# Editing a nanobody against a Streptomyces TlpA family protein

The target was a TlpA family protein disulfide reductase from Streptomyces.

Target sequence: MKEGERPPAPDFSGTTLEGRTVHLSDYRGEVVVVNAWASWCGPCRIEAPELKKIQQRWKSRGLQVLGIDHDNNRADALAFQHDHHLGYPSLHDPSGRQALKLPHGLVNPQSLPFTIVVDEDGRIAAAQMGAVTATALRKAVTPLLRAAGKTPAAS

Starting nanobody, numbered sequentially along its chain: QVQLQESGGGLVQAGGSLRLSCAASGHTSSVNAMGWFRQAPGKEREFVGAIRLFGGRTSYADSVKDRFTISRDNAKNTVYLEMNNLKPEDTAVYYCAAKLFIFDDNSNEEDYDYWGQGTQVTVSS

Here is the predicted structure of the unmutated complex.
Amino acid sequence: MKEGERPPAPDFSGTTLEGRTVHLSDYRGEVVVVNAWASWCGPCRIEAPELKKIQQRWKSRGLQVLGIDHDNNRADALAFQHDHHLGYPSLHDPSGRQALKLPHGLVNPQSLPFTIVVDEDGRIAAAQMGAVTATALRKAVTPLLRAAGKTPAAS
Amino acid sequence: QVQLQESGGGLVQAGGSLRLSCAASGHTSSVNAMGWFRQAPGKEREFVGAIRLFGGRTSYADSVKDRFTISRDNAKNTVYLEMNNLKPEDTAVYYCAAKLFIFDDNSNEEDYDYWGQGTQVTVSS
């Protein structure tokens, strides 16, 4: 992808489900996989293990998964995170305000799940609506990680 | 997990029109764009055009711009390629393709995850 054709990602910011303050800009220098989900979302349950695989393969090697949780009830979101062993932080965003900051026409912000890939410079490089697979995620992130000089854990 | 079936190919006279269809089945809920490529004998496969399934934005190769139109029927998970003012150089096998992640450039063949088997279009002079 041409770098000059990538819109800047909004600086998604807020409190994680565990109460920690996080900004997307904290991850500059890494490829960030931003995933919008909710505990009541069937396809979100299907994709959760695929996101876990990508986080595990690339954790501390130049990639970070950051969730955006749309649940109104934080306890439901924490239970989902625990039950599915999500190994990455999620912002709690019951109002859906974070998704509204995305450029128009990229994804339907009211449809879950969706996934945004943000390059090391904080620009949106790819997007997908619907459940992701580890295979599709690897295809989307590998060129960005390679351009950034990163290598995965042994596959 | 996504199957693509092209149909509508055939023989047509130069200046004529033809509509290709591509029906998607299987796990289509994560398909975010569909495109058309073509390959003439002895040539590399080349981009024809694509459509984003959310919002309907289309893009086309320069060689077919203003002659070809891509449209969709979301109720049937079907994408169409309407080809008008056909020329002998449009003769090729036409392939439907689908991709999960949307990137900046829909013309990059490597970004497409699923492919149909192709349908022949022959334009006689």

Every structure and outcome described here came from computation, not from measurement.

Candidate 1. F101N/F103Y, in CDR3, was predicted to impair binding severely. F101 had rested against a largely nonpolar target patch that included A126, V132, A136, L137 and A140, while F103 touched target M1, A126 and A140. The variant could not be placed reliably. Putting a small polar amide on that patch was a plausible cause, although the edits were not separated. The starting design remained the baseline.

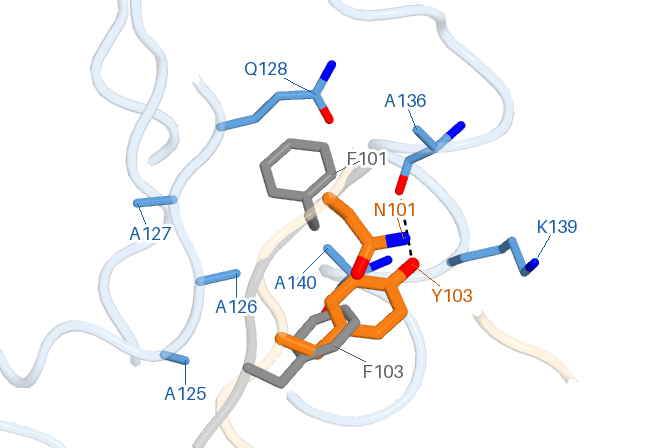
F101N/F103Y near target A126, A136 and A140, with old side chains in gray, new ones in orange and target residues in blue. Each close-up shows one of several predicted models, with close polar atoms joined by dashes; the text follows the consensus of the predictions, so the two can differ.

Candidate 2. E110Y left predicted binding about the same and was not kept. Both residues at this CDR3 position hydrogen-bonded to target K139 through their backbone, which probably explains why the side chain mattered little.

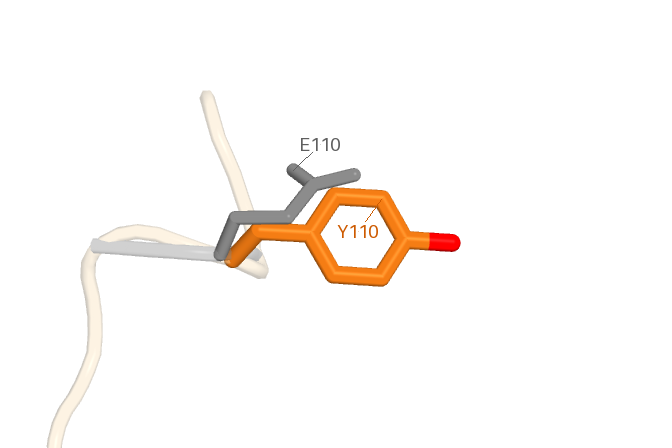
E110Y, with no target residue close enough to be drawn.

Candidate 3. R52S/F54Y, in CDR2, was predicted to impair binding greatly and was discarded. R52 had only grazed target G105, whereas F54 lay against target G105, V107, N108 and M129. No dependable model of the new complex emerged, and the cause could have been the lost arginine, the added ring hydroxyl or both.

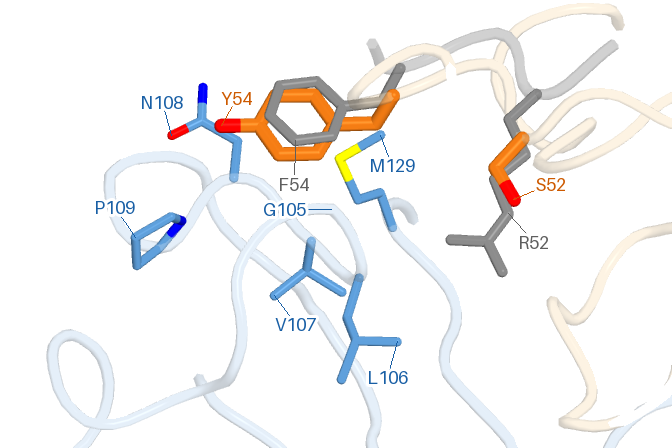
R52S/F54Y beside target G105, V107, N108 and M129.

Candidate 4. D104P was predicted to improve binding and became the baseline. The CDR3 aspartate had touched target M1. Proline instead lay along target G4, E5 and R6 and made a backbone-to-backbone hydrogen bond with G4. Its ring restricts backbone motion, so it may have held the loop in a shape suited to the target's N-terminal segment.

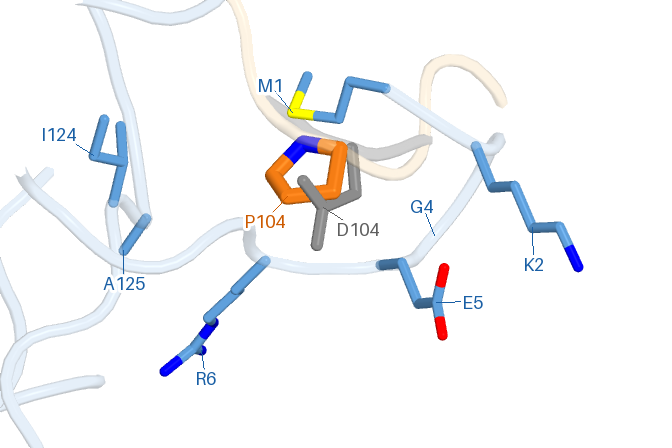
D104P with target M1, G4, E5 and R6.

Candidate 5. F54N was predicted to impair binding sharply and was dropped. With asparagine replacing the ring that had covered target G105, V107, N108 and M129, the binder's placement became uncertain. This single edit suggested that the site needed a large nonpolar surface.

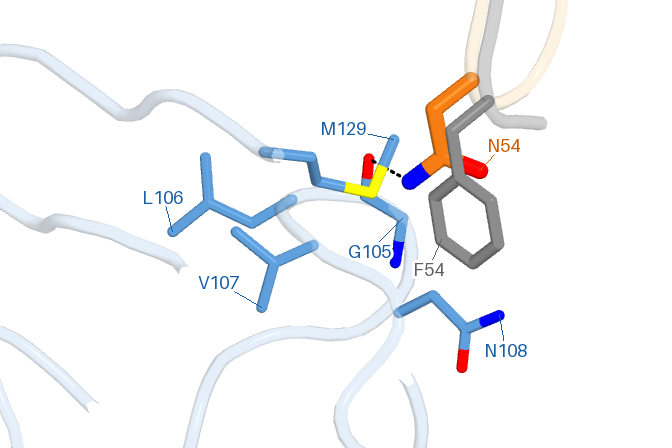
F54N facing target G105, V107, N108 and M129.

Candidate 6. Together, S30N/F103Y were predicted to improve binding, and both entered the baseline. In CDR1, N30 preserved serine's hydrogen bond to the backbone of target A131 and added contact with target G130. Y103 touched target A126 and A140, as phenylalanine had. Neither edit could be credited alone, but the tolerance of tyrosine pointed to F101N as the likelier problem in candidate 1.

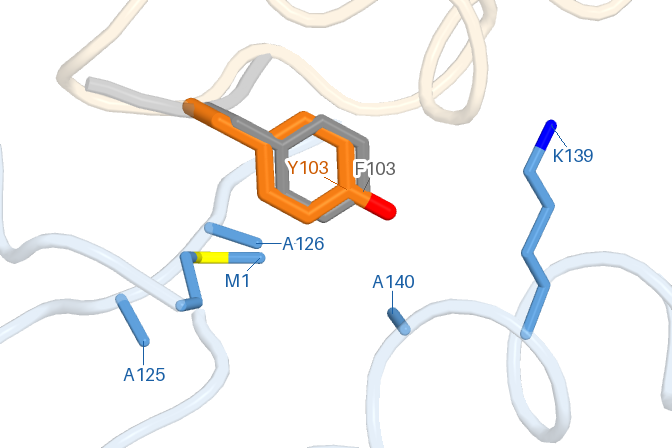
F103Y next to target A126 and A140.

Candidate 7. N32D was predicted to impair binding heavily and was rejected. N32, in CDR1, had nestled against target Q128 and M129 and hydrogen-bonded to the M129 backbone. The variant yielded no trustworthy arrangement. Aspartate is similar in size but charged, and its side chain cannot donate a hydrogen bond, so the amide was probably important.

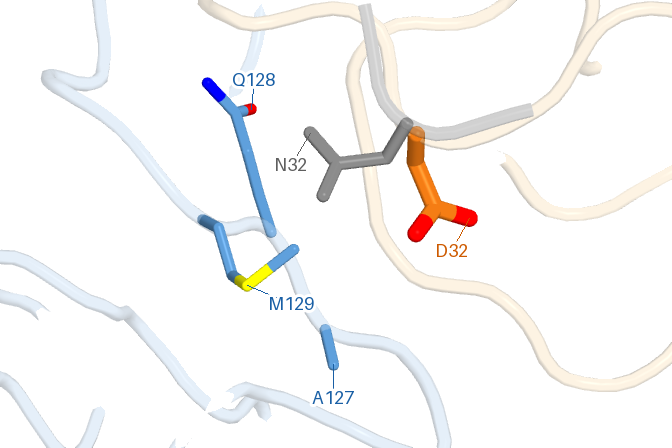
N32D near target A127, Q128 and M129, with the variant laid onto the earlier design's pose.

Candidate 8. The CDR3 pair L100N/Y112E was predicted to improve binding and was carried forward. L100 had skimmed target A127, Q128 and A136, while N100 settled against A136. Position 112 only brushed target K139 in either form. Elsewhere, binder R57, I102 and P104 gained contact with target E3, L106 and P7, respectively, while F101 lost target V117 and P104 lost packing against target G4 and R6. The benefit may have come from this broader resettling.

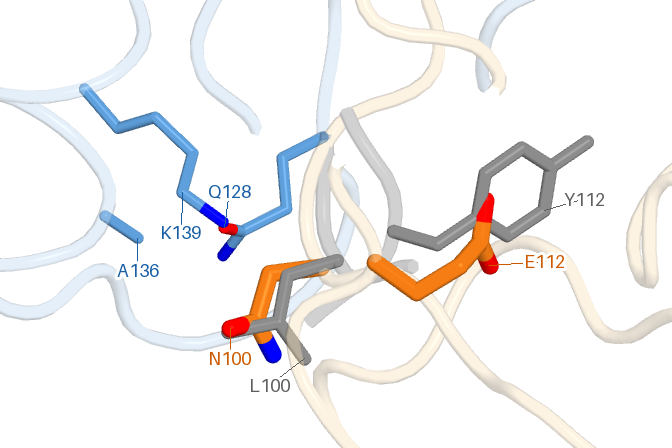
L100N/Y112E with target Q128, A136 and K139.

Candidate 9. D105T was predicted to impair binding, so the baseline stood. D105, in CDR3, had lain against target E5 and R6 and formed a salt bridge with R6. Neutral threonine kept the packing and reached target G4 but could not replace the charge pair. The salt bridge from binder D111 to target K139 also disappeared, as did the contact of R57 with target E3. Lost electrostatic attraction was a likely cost.

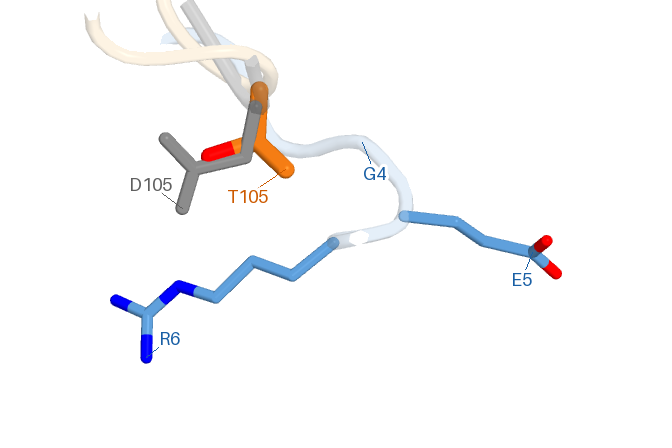
D105T beside target G4, E5 and R6.

Candidate 10. I102V/D105T was predicted to impair binding and was set aside. In CDR3, V102 retained the backbone hydrogen bond with target A127 but lost isoleucine's packing against target L106 and A127. T105 touched only target E5, and the salt bridges from binder positions 105 and 111 were again missing. Given candidate 9, D105T could have sufficed to explain the decline.

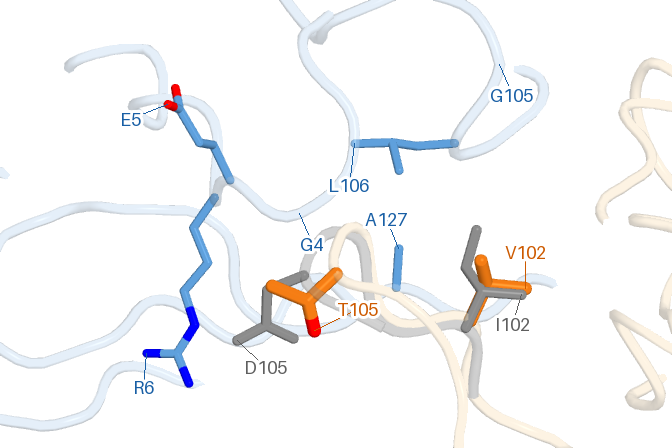
I102V/D105T with target E5, R6, L106 and A127.

Candidate 11. With D105T/E112Y, predicted binding was essentially unchanged, and the baseline stayed. T105 gave up the salt bridge to target R6 and scarcely reached target E3 and G4. The restored Y112 made a backbone hydrogen bond to target K139, and binder R57 gained one to the backbone of target M1. These may have offset the loss, suggesting that the R6 bridge was useful but dispensable.

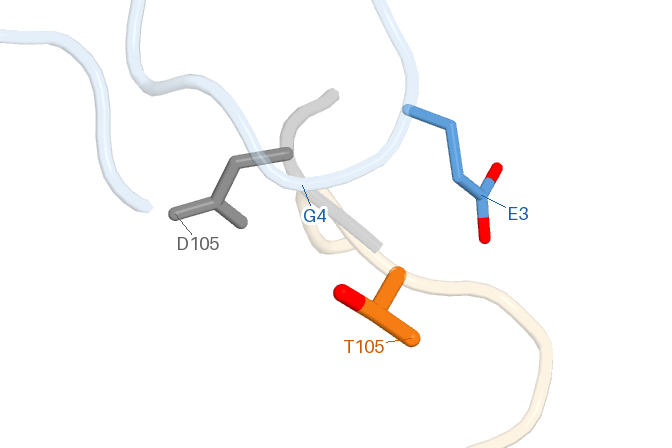
D105T near target E3 and G4, with the old binder laid onto the new pose.

Candidate 12. F54L/D105T was predicted to impair binding severely and was not adopted. Leucine reached the same target residues as phenylalanine, while the salt bridges from binder positions 105 and 111 were lost. The drop exceeded that of D105T alone, hinting that a flat aromatic ring suited position 54 better than a branched chain, although the contacts did not show why.

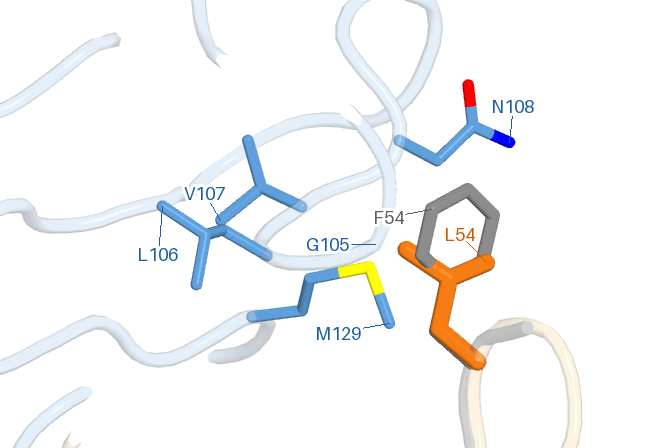
F54L against target G105, V107, N108 and M129.

Candidate 13. N100W was predicted to impair binding greatly and was discarded. Tryptophan kept the contact with target A136 and added target T133, but binder R57, F101 and I102 lost target E3, T115 and L106, respectively. The bulky ring may have gained its own contact by disturbing the fit elsewhere.

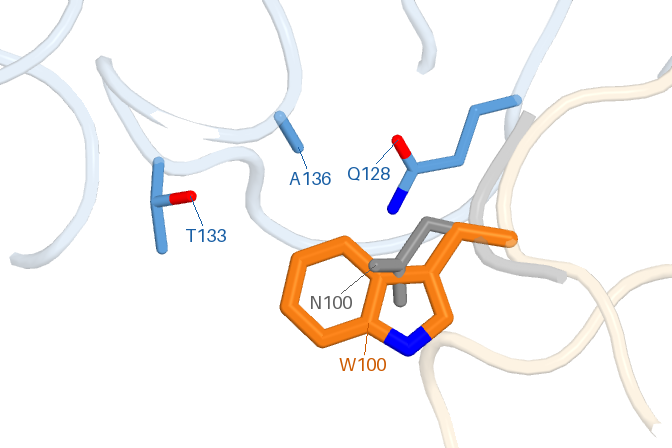
N100W beside target Q128, T133 and A136.

Candidate 14. F101N/Y103W was predicted to impair binding drastically, leaving the baseline in place. F101 had covered the target's nonpolar patch, with Y103 alongside on target A126 and A140, and the variant had no reliable placement. As in candidate 1, losing F101 was the probable cause, so little could be learned about tryptophan at 103.

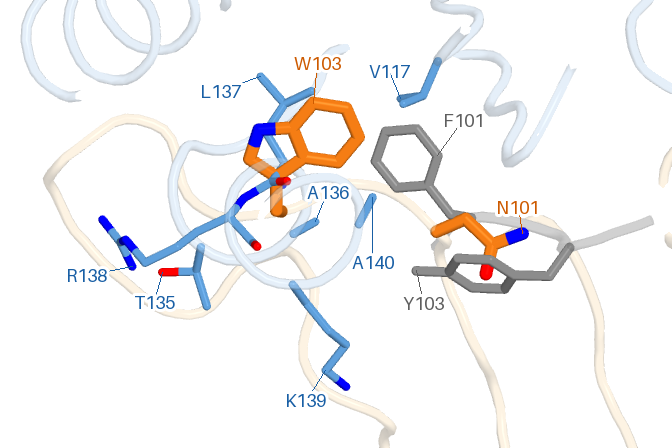
F101N/Y103W near target V117, A136, L137 and A140, with the variant laid onto the earlier design's pose.

Candidate 15. N100L/P104R was predicted to impair binding strongly and was rejected. L100 again only skimmed the target. R104 lay against target R6 and P7, and its backbone hydrogen bond went to target A125 in place of G4. Binder I102 also lost its packing against target L106 and A127. A looser loop, a positive charge beside target R6 and the loss of N100 could each have contributed.

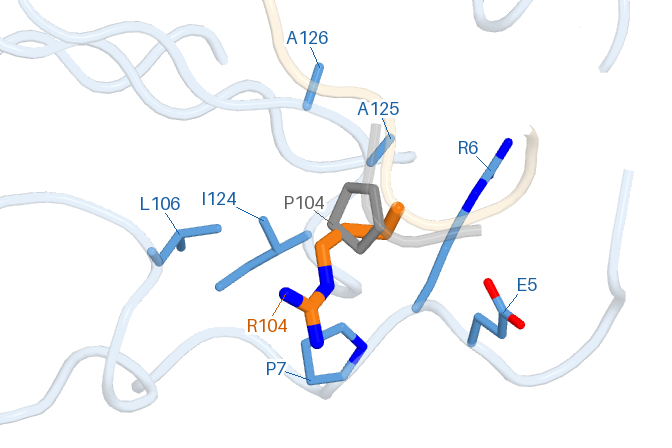
P104R with target R6, P7 and A125.

Candidate 16. I102V alone made no appreciable difference to predicted binding and was not retained. Valine lost contact with target L106 but kept both the packing and the backbone hydrogen bond with target A127. Binder D111 also lost its backbone bond to target K139. Isoleucine's extra carbon apparently mattered little, supporting D105T as the main liability in candidate 10.

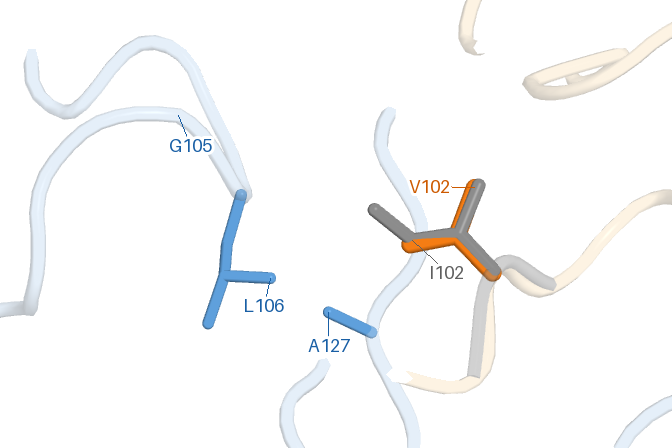
I102V near target G105, L106 and A127.

Candidate 17. S29P/D111L was predicted to impair binding and was dropped. Position 29, in CDR1, hardly reached target M129 and G130 before or after. D111 had engaged target K139 through packing, a backbone hydrogen bond and a salt bridge, whereas L111 made no consistent target contact. That loss seemed the likelier cause, though proline could also have altered CDR1.

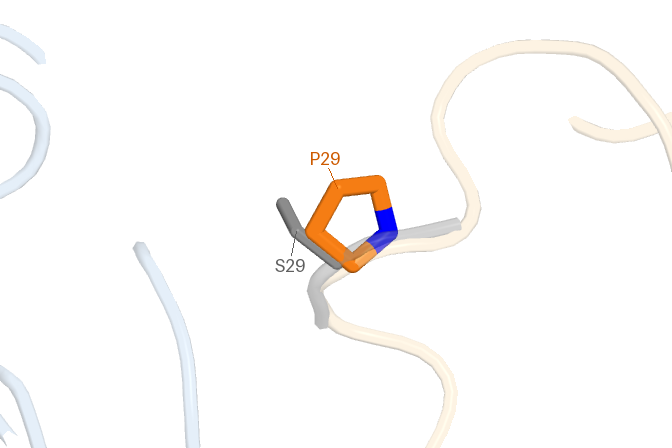
S29P, with no target residue near enough to be drawn.

The best design overall was candidate 8, carrying S30N/L100N/F103Y/D104P/Y112E. Its interface was modelled with confidence, and it was predicted to bind far better than the starting nanobody.

Final sequence: QVQLQESGGGLVQAGGSLRLSCAASGHTSNVNAMGWFRQAPGKEREFVGAIRLFGGRTSYADSVKDRFTISRDNAKNTVYLEMNNLKPEDTAVYYCAAKNFIYPDNSNEEDEDYWGQGTQVTVSS

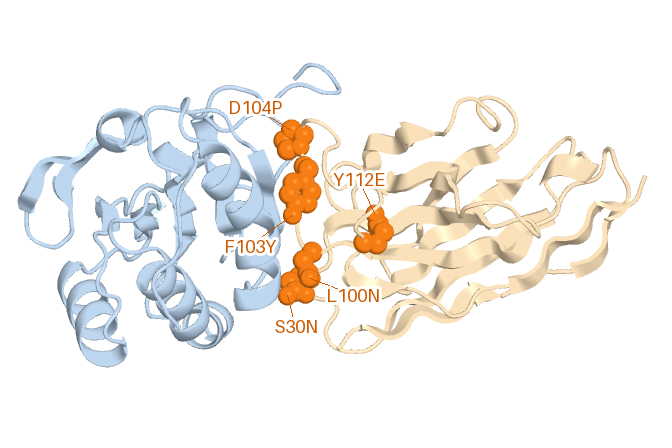
The whole final complex, with the target in pale blue, the binder in pale orange and side chains that differ from the start as orange spheres.

Against this target, the predictions favored two aromatic anchors: binder F101 on the nonpolar patch around target A126, V132 and L137, and binder F54 against target V107, N108 and M129. They also favored hydrogen bonds to the target backbone, made by binder N30, N32, I102 and P104 to target A131, M129, A127 and G4, respectively. Position 32 preferred an amide and position 104 a proline, while 102 accepted isoleucine or valine and 103 accepted phenylalanine or tyrosine. Compact asparagine suited position 100. Acidic side chains completed the interface, with binder D105 pairing with target R6, and binder D111 and D113 with target K139.

The predictions argued against replacing either anchor, placing an acid at 32 or crowding position 100 with tryptophan. Removing the charge at 105 was unfavorable without a compensating edit, and paired edits suggested also avoiding arginine at 104 and leucine at 111.